# Binding a strand edge on lipoate–protein ligase

This site on a Methanosarcinales lipoate–protein ligase posed a mixed chemical problem: a binder had to satisfy backbone hydrogen bonds along an exposed strand and cover hydrophobic side chains while accommodating the charges around them.

Target sequence: MSRRIGLYKSRGGLIRCEVTLDRDRIRDIILSGDFFLYPEDALIHVTDALYGLSIRSREALVRAIENVYAEYGIISPGCEPADFVSAIRDAIKEENEGVTGEWMSGV

Starting minibinder, 80 residues: GKELETIRVKVELTIETEKGNELKLSFSLIYDKDGNLISAFASVYNVKKDKNKLIAAYPPSEEKVKEIAERLMEMVKAIQ

The predicted pose of the binder on its target:
Amino acid sequence: MSRRIGLYKSRGGLIRCEVTLDRDRIRDIILSGDFFLYPEDALIHVTDALYGLSIRSREALVRAIENVYAEYGIISPGCEPADFVSAIRDAIKEENEGVTGEWMSGV
Amino acid sequence: GKELETIRVKVELTIETEKGNELKLSFSLIYDKDGNLISAFASVYNVKKDKNKLIAAYPPSEEKVKEIAERLMEMVKAIQ
Repeated sequence: MSRRIGLYKSRGGLIRCEVTLDRDRIRDIILSGDFFLYPEDALIHVTDALYGLSIRSREALVRAIENVYAEYGIISPGCEPADFVSAIRDAIKEENEGVTGEWMSGV
Repeated sequence: GKELETIRVKVELTIETEKGNELKLSFSLIYDKDGNLISAFASVYNVKKDKNKLIAAYPPSEEKVKEIAERLMEMVKAIQ
């Protein structure tokens, strides 16, 4: 399974997403970056909530993260649930599975 | 209350760089009662600069833990 990598600069910091898909569903995901998130370990719950979701619906991805934010009282200055989804969409926006990692390498 | 039996392994370190940055490192692993890894998380907080770096992955694995540990070290090395 090839890993796809996406980047998004939120106002609160860089968000990096690495995702492996099974068809259109998330089978493996790593979220990382240079941002604050409180409670700090709640990022685990964000990655957990995204597992198994379809990438076809931006709204569904955003709503899943919003639910985690509400459940765990997450505060992330300058980073919003939609920003994480923007990083995911950046990882997968090349629908044709072209070798796009080249233009993103070295950053 | 006692809902789930898990084992949490958490390593917290405070180090000072030669340039005087105080770094708070955290690495957390959570295992179920059978010894299966169910969660992995790492962070670096630079107290002097008030900057944070973090990483989480799902589903976790021993290979993912090693990758997170390597990235933690890279994050630390990027802070001078």

All structures and binding changes were computational predictions, not measurements. Each candidate was built on the running best, and residues are the binder's unless assigned to the target.

## p.Phe41Val, p.Lys53Met and p.Tyr58Ile

In the model, these substitutions appeared to weaken binding. Val41 lost target Leu43 and Ile44, Met53 lost the salt bridge to target Asp34, and Ile58 gave up backbone pairing with target Ile29 and packing against target Thr47, Asp48 and Tyr51. The pose shifted, and any of these losses could have contributed.

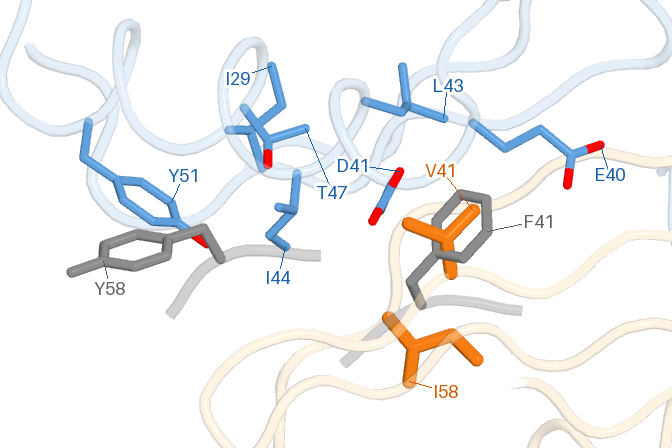
Substitutions p.Phe41Val and p.Tyr58Ile (old gray, new orange) near target Ile44 and Tyr51 (blue). The close-ups each come from a single predicted structure, whose polar contacts are dashed; the discussion ignores those that don't recur across predictions.

## p.Lys64Met and p.Glu67Asp

Expected binding was far weaker than the running best's. On the binder's helix, Lys64 had paired with target Asp28, and Glu67 with target Arg3. No reliable pose emerged, perhaps because one charge was removed and the other's reach shortened.

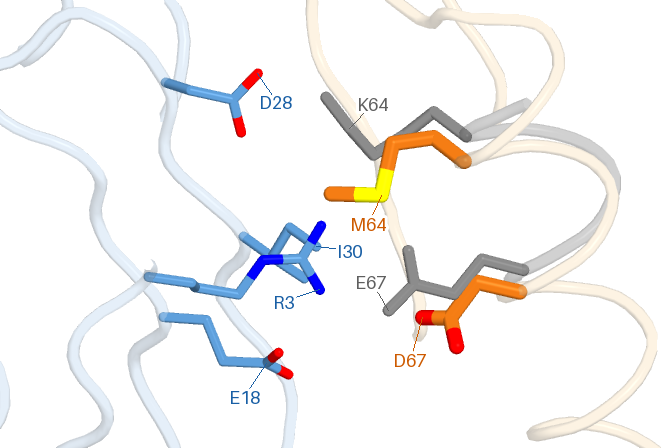
Substitutions p.Lys64Met and p.Glu67Asp, overlaid on the earlier pose, near target Arg3 and Asp28.

## p.Lys53Glu

The predicted outcome was an improvement, and this candidate became the running best. Glu53, on the binder's pairing strand, still touched target Asp34 but lost lysine's salt bridge. The contacts did not explain the gain.

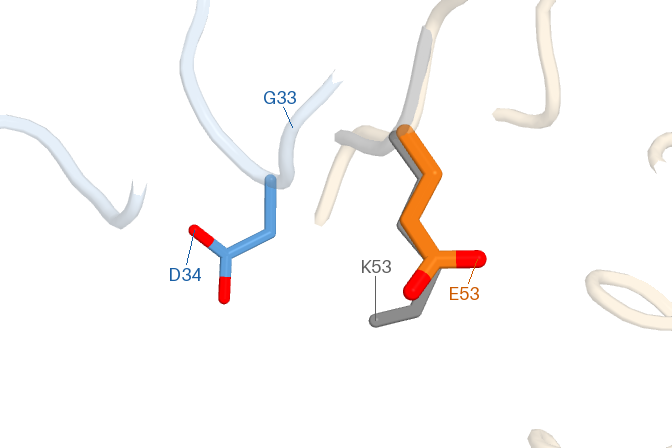
Substitution p.Lys53Glu beside target Gly33 and Asp34.

## p.Asn52Ser

This was probably a worse binder, by prediction. Asn52 had hydrogen-bonded to the backbone of target Phe35 and rested against target Phe36. The shorter serine kept neither contact, and Tyr45 also lost target Phe36, suggesting that this end of the interface had loosened.

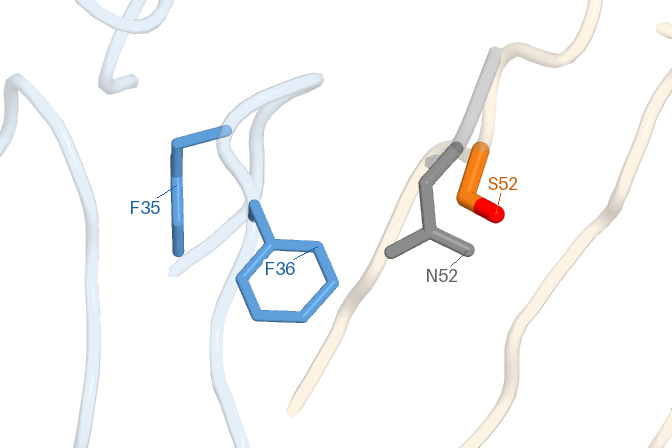
Substitution p.Asn52Ser beside target Phe35 and Phe36.

## p.Ser26Glu, p.Leu54Tyr and p.Ala56Val

With these present, the modelled hold loosened greatly, leaving no dependable pose. Leu54 and Ala56 had paired with the backbone of target Gly33 and Leu31, both touching target Leu43. Bulkier replacements may have crowded that seam, while Glu26 may have repelled target Glu40.

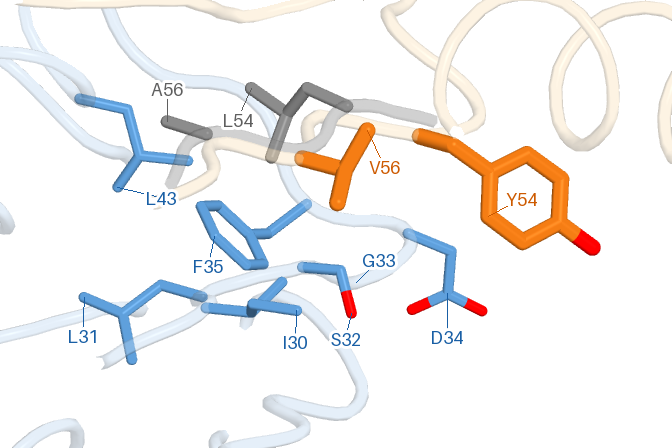
Substitutions p.Leu54Tyr and p.Ala56Val, overlaid on the earlier pose, near target Phe35 and Leu43.

## p.Phe41Tyr and p.Ser43Arg

In the model, this pair appeared to worsen binding. Tyr41 hydrogen-bonded to the backbone of target Glu40 but lost target Leu43, while Arg43 replaced serine's hydrogen bond to that glutamate with a salt bridge. The pose shifted, with Ile55 displacing Leu54 as partner to target Gly33. Altered strand pairing may have outweighed the new bonds.

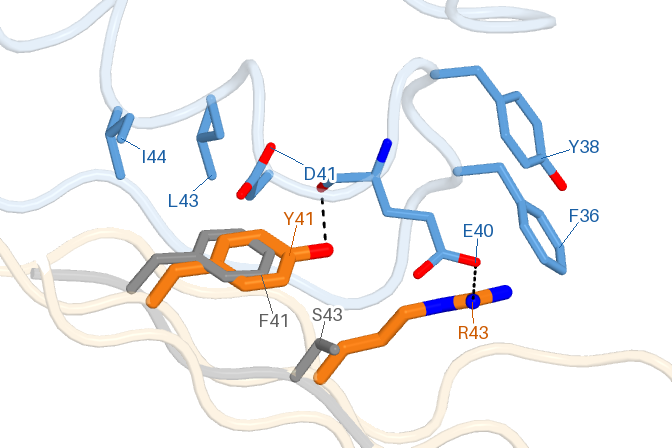
Substitutions p.Phe41Tyr and p.Ser43Arg near target Glu40 and Ile44.

## p.Asn52Ser, p.Leu54Gln and p.Tyr58Phe

Expected binding was stronger than the running best's, and all three were carried forward. Gln54 kept leucine's strand pairing and added a hydrogen bond to the backbone of target Phe35, plausibly replacing the one lost with Asn52. That could explain why Ser52, unfavorable alone, was accommodated here. Phe58 retained tyrosine's contacts without the hydroxyl. No substitution could be credited individually.

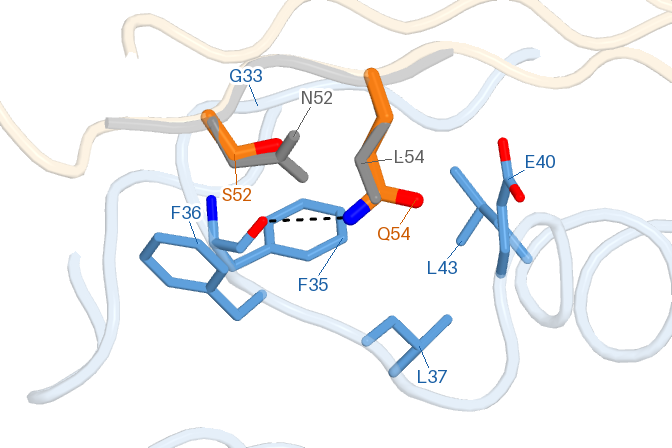
Substitutions p.Leu54Gln and p.Asn52Ser near target Gly33, Phe35 and Phe36.

## p.Ala56Asp and p.Ala57Val

The computed outcome was a steep decline. Ala56 had paired with target Leu31 beside target Leu43 and Ile44, a hydrophobic setting probably hostile to a carboxylate. The binder adopted a different pose, with Asp56 bridging to target Arg3 and Arg16 and Val57 making no consistent contact.

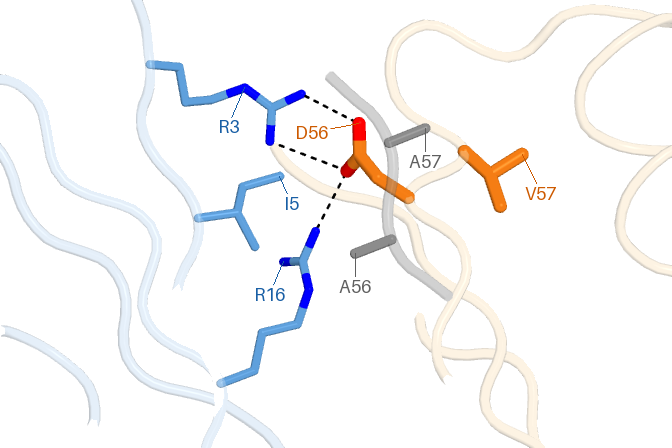
Substitutions p.Ala56Asp and p.Ala57Val near target Arg3 and Arg16, with the old binder overlaid on the new pose.

## p.Asp50Pro

Prediction marked this as probably a much worse binder. Asp50 had only grazed target Phe36, yet the candidate could not be placed reliably. Proline restricts the backbone and lacks an amide hydrogen, so it may have distorted the pairing strand.

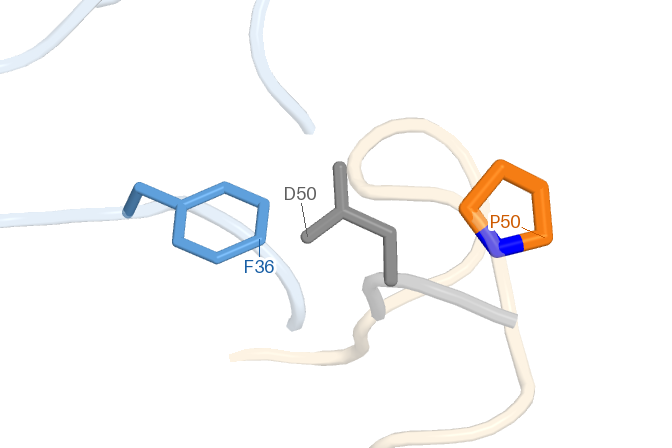
Substitution p.Asp50Pro, overlaid on the earlier pose, near target Phe36.

## p.Ser43Arg and p.Glu53Lys

With both present, the predicted hold tightened, giving a new running best. Arg43 formed a salt bridge with target Glu40, which serine no longer contacted, and Lys53 restored the bridge to target Asp34. Charge pairing plausibly helped, although Arg43 had featured in a weaker candidate and Glu53 had earlier beaten lysine, so context probably mattered.

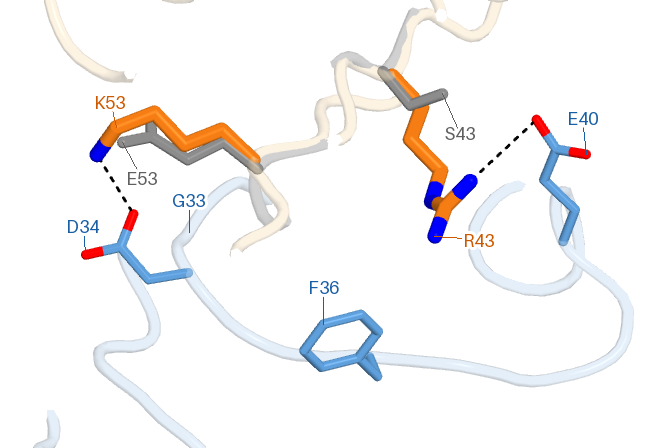
Substitutions p.Glu53Lys and p.Ser43Arg near target Asp34 and Glu40.

## p.Lys2Gln and p.Ala56Thr

Modelled binding appeared no better or worse, and neither substitution was kept. Thr56 preserved pairing with target Leu31 and additionally reached target Ile44 and Thr47, while Phe41 lost target Leu43, possibly an even trade. Gln2 gave up only glancing contacts.

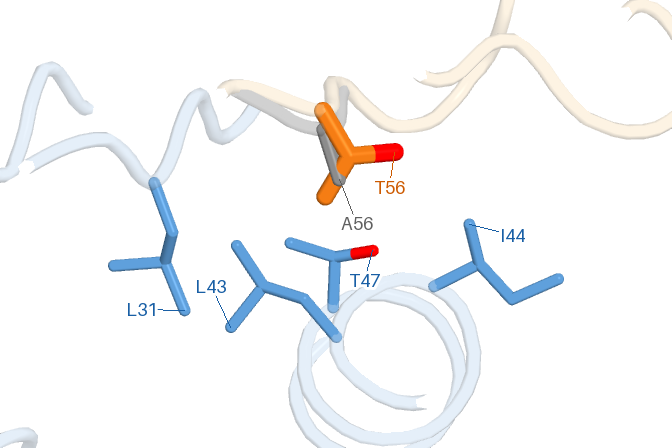
Substitution p.Ala56Thr among target Leu31, Leu43, Ile44 and Thr47.

## p.Leu23Val, p.Ser52Glu and p.Pro59Asn

Expected binding fell far below the running best's. Asn59 lost proline's loop contacts with target Asp28 and Tyr51, and Arg43 lost its salt bridge; either loss could have mattered. Glu52 still touched target Phe36, while position 23 remained outside the interface.

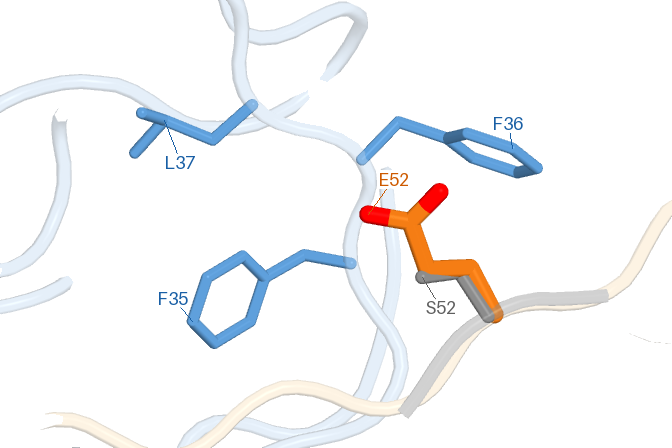
Substitution p.Ser52Glu near target Phe35, Phe36 and Leu37.

## p.Ala40Thr, p.Lys53Pro and p.Phe58Leu

The predicted result was a large decline, without a trustworthy pose. Proline removed the charge facing target Asp34 and may have bent the strand, while leucine removed the ring lying against target Thr47 and Tyr51. Ala40 had merely brushed target Ile44. Their effects could not be separated.

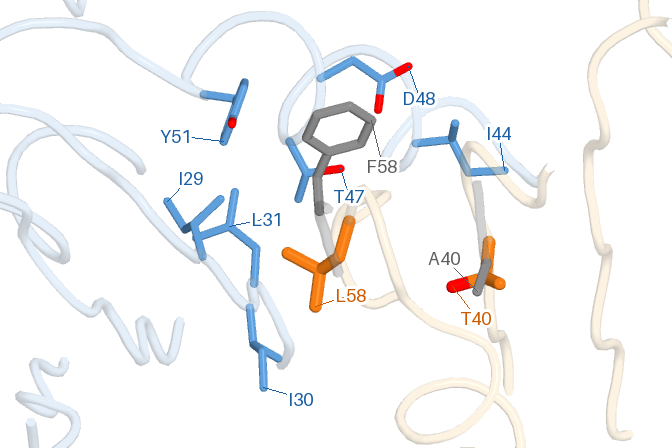
Substitutions p.Phe58Leu and p.Ala40Thr, overlaid on the earlier pose, near target Ile44 and Tyr51.

## p.Arg43Lys and p.Arg71Tyr

This was probably a far poorer binder, as computed. Lys43 kept the charge but lost the bridge to target Glu40. Tyr71 touched target Ser32 but lacked arginine's hydrogen bond to it and salt bridge to target Glu18. Arginine's reach may have mattered at either position.

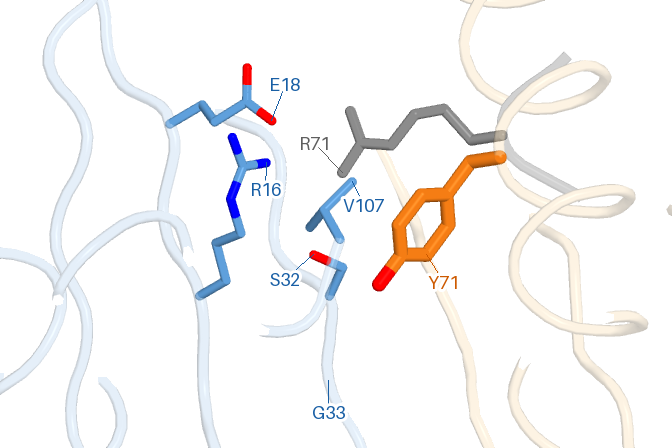
Substitution p.Arg71Tyr near target Arg16, Glu18 and Ser32.

## p.Lys53Arg, p.Pro59Val and p.Lys64Glu

With these in place, the modelled grip slackened sharply. Arg53 touched target Asp34 without a salt bridge, and Val59 kept target Tyr51 but lost target Asp28. Glu64 abandoned target Asp28 and Ile30 for a bridge to target Arg3, which apparently did not compensate.

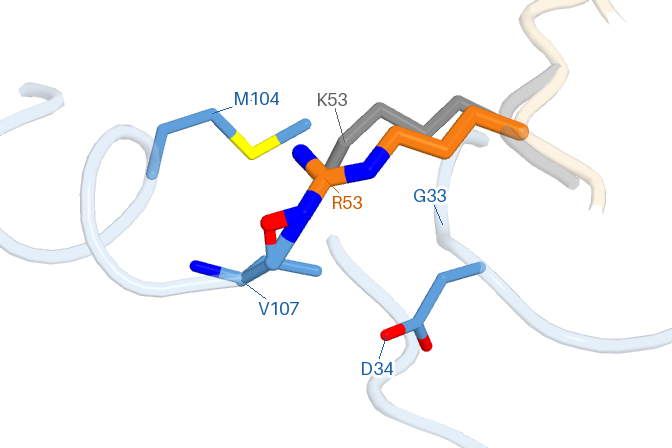
Substitution p.Lys53Arg near target Asp34 and Val107.

## p.Ser28Ala and p.Ile55Met

In the model, this pair appeared to leave binding far worse. Met55 lay against target Ile30 and Ser32 as isoleucine had, and position 28 made no lasting contact before or after. Phe41 lost target Leu43 and Arg71 its hydrogen bond to target Ser32, but these changes hardly explained so large a drop.

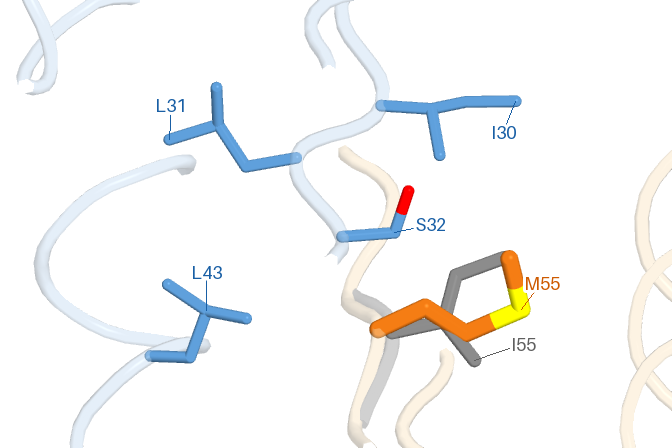
Substitution p.Ile55Met beside target Ile30 and Ser32.

## p.Ile38Val

Expected binding was on par with the running best's, and Ile38 stayed. It had only skimmed target Asp48, so losing that contact with the smaller valine presumably cost little.

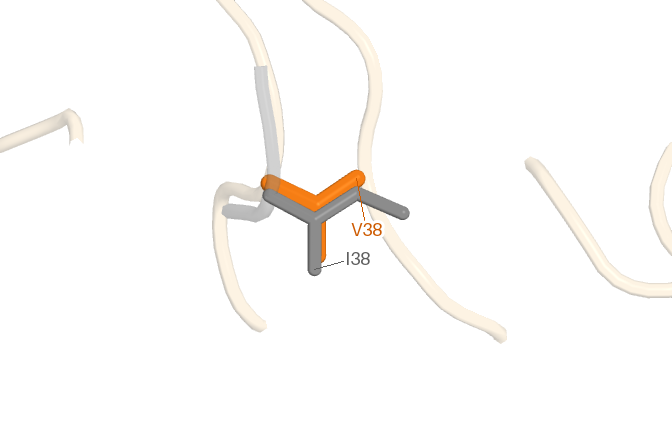
Substitution p.Ile38Val, with no target residue close enough to draw.

## p.Ala40Ser, p.Ala56His and p.Ala57Phe

The computed outcome was a severe decline, with no credible pose. Ala56 had fitted against target Leu43, Ala57 lightly against target Ile29, Ile30 and Thr47, and Ala40 marginally against target Ile44. Two new rings may have obstructed strand pairing.

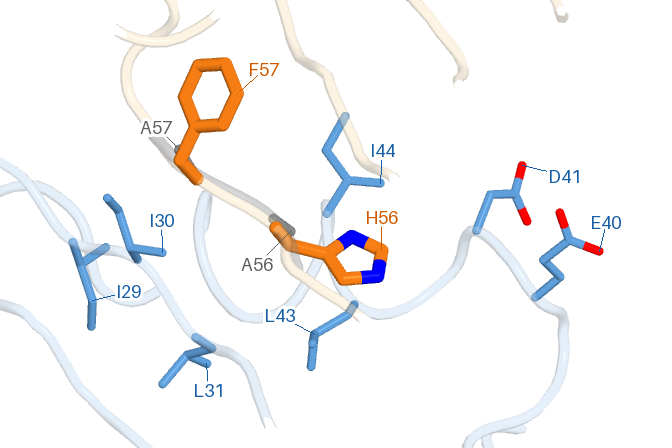
Substitutions p.Ala56His and p.Ala57Phe, overlaid on the earlier pose, near target Ile30 and Leu43.

## The design and the site's preferences

The best design carried p.Ser43Arg, p.Asn52Ser, p.Leu54Gln and p.Tyr58Phe. It was predicted to bind far better than the start, with a confidently modelled interface.

Final sequence: GKELETIRVKVELTIETEKGNELKLSFSLIYDKDGNLISAFARVYNVKKDKSKQIAAFPPSEEKVKEIAERLMEMVKAIQ

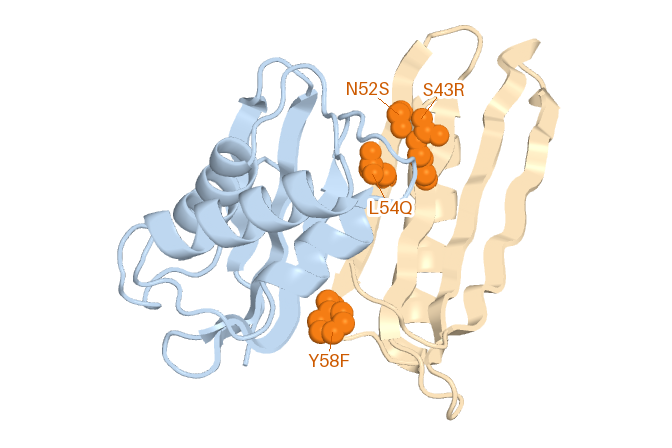
The final complex, with target pale blue, binder pale orange and substituted side chains as orange spheres.

The predictions favored an intact binder strand pairing positions 54, 56 and 58 with target Gly33, Leu31 and Ile29. Its preferred side chains were a hydrogen-bonding amide reaching the backbone of target Phe35, as Gln54 did, a small uncharged residue at 56 and an aromatic ring at 58. Phe41, Ile55 and Pro59 supplied nonpolar packing. Around them, Arg43, Lys53, Lys64 and Arg71 met target Glu40, Asp34, Asp28 and Glu18, respectively, although position 53 also accepted glutamate.

The predictions disfavored proline within the pairing strand, charge or large rings at 56, and loss of the helix's salt bridges. Most of these preferences came from combined substitutions, so they remained inferences about individual positions.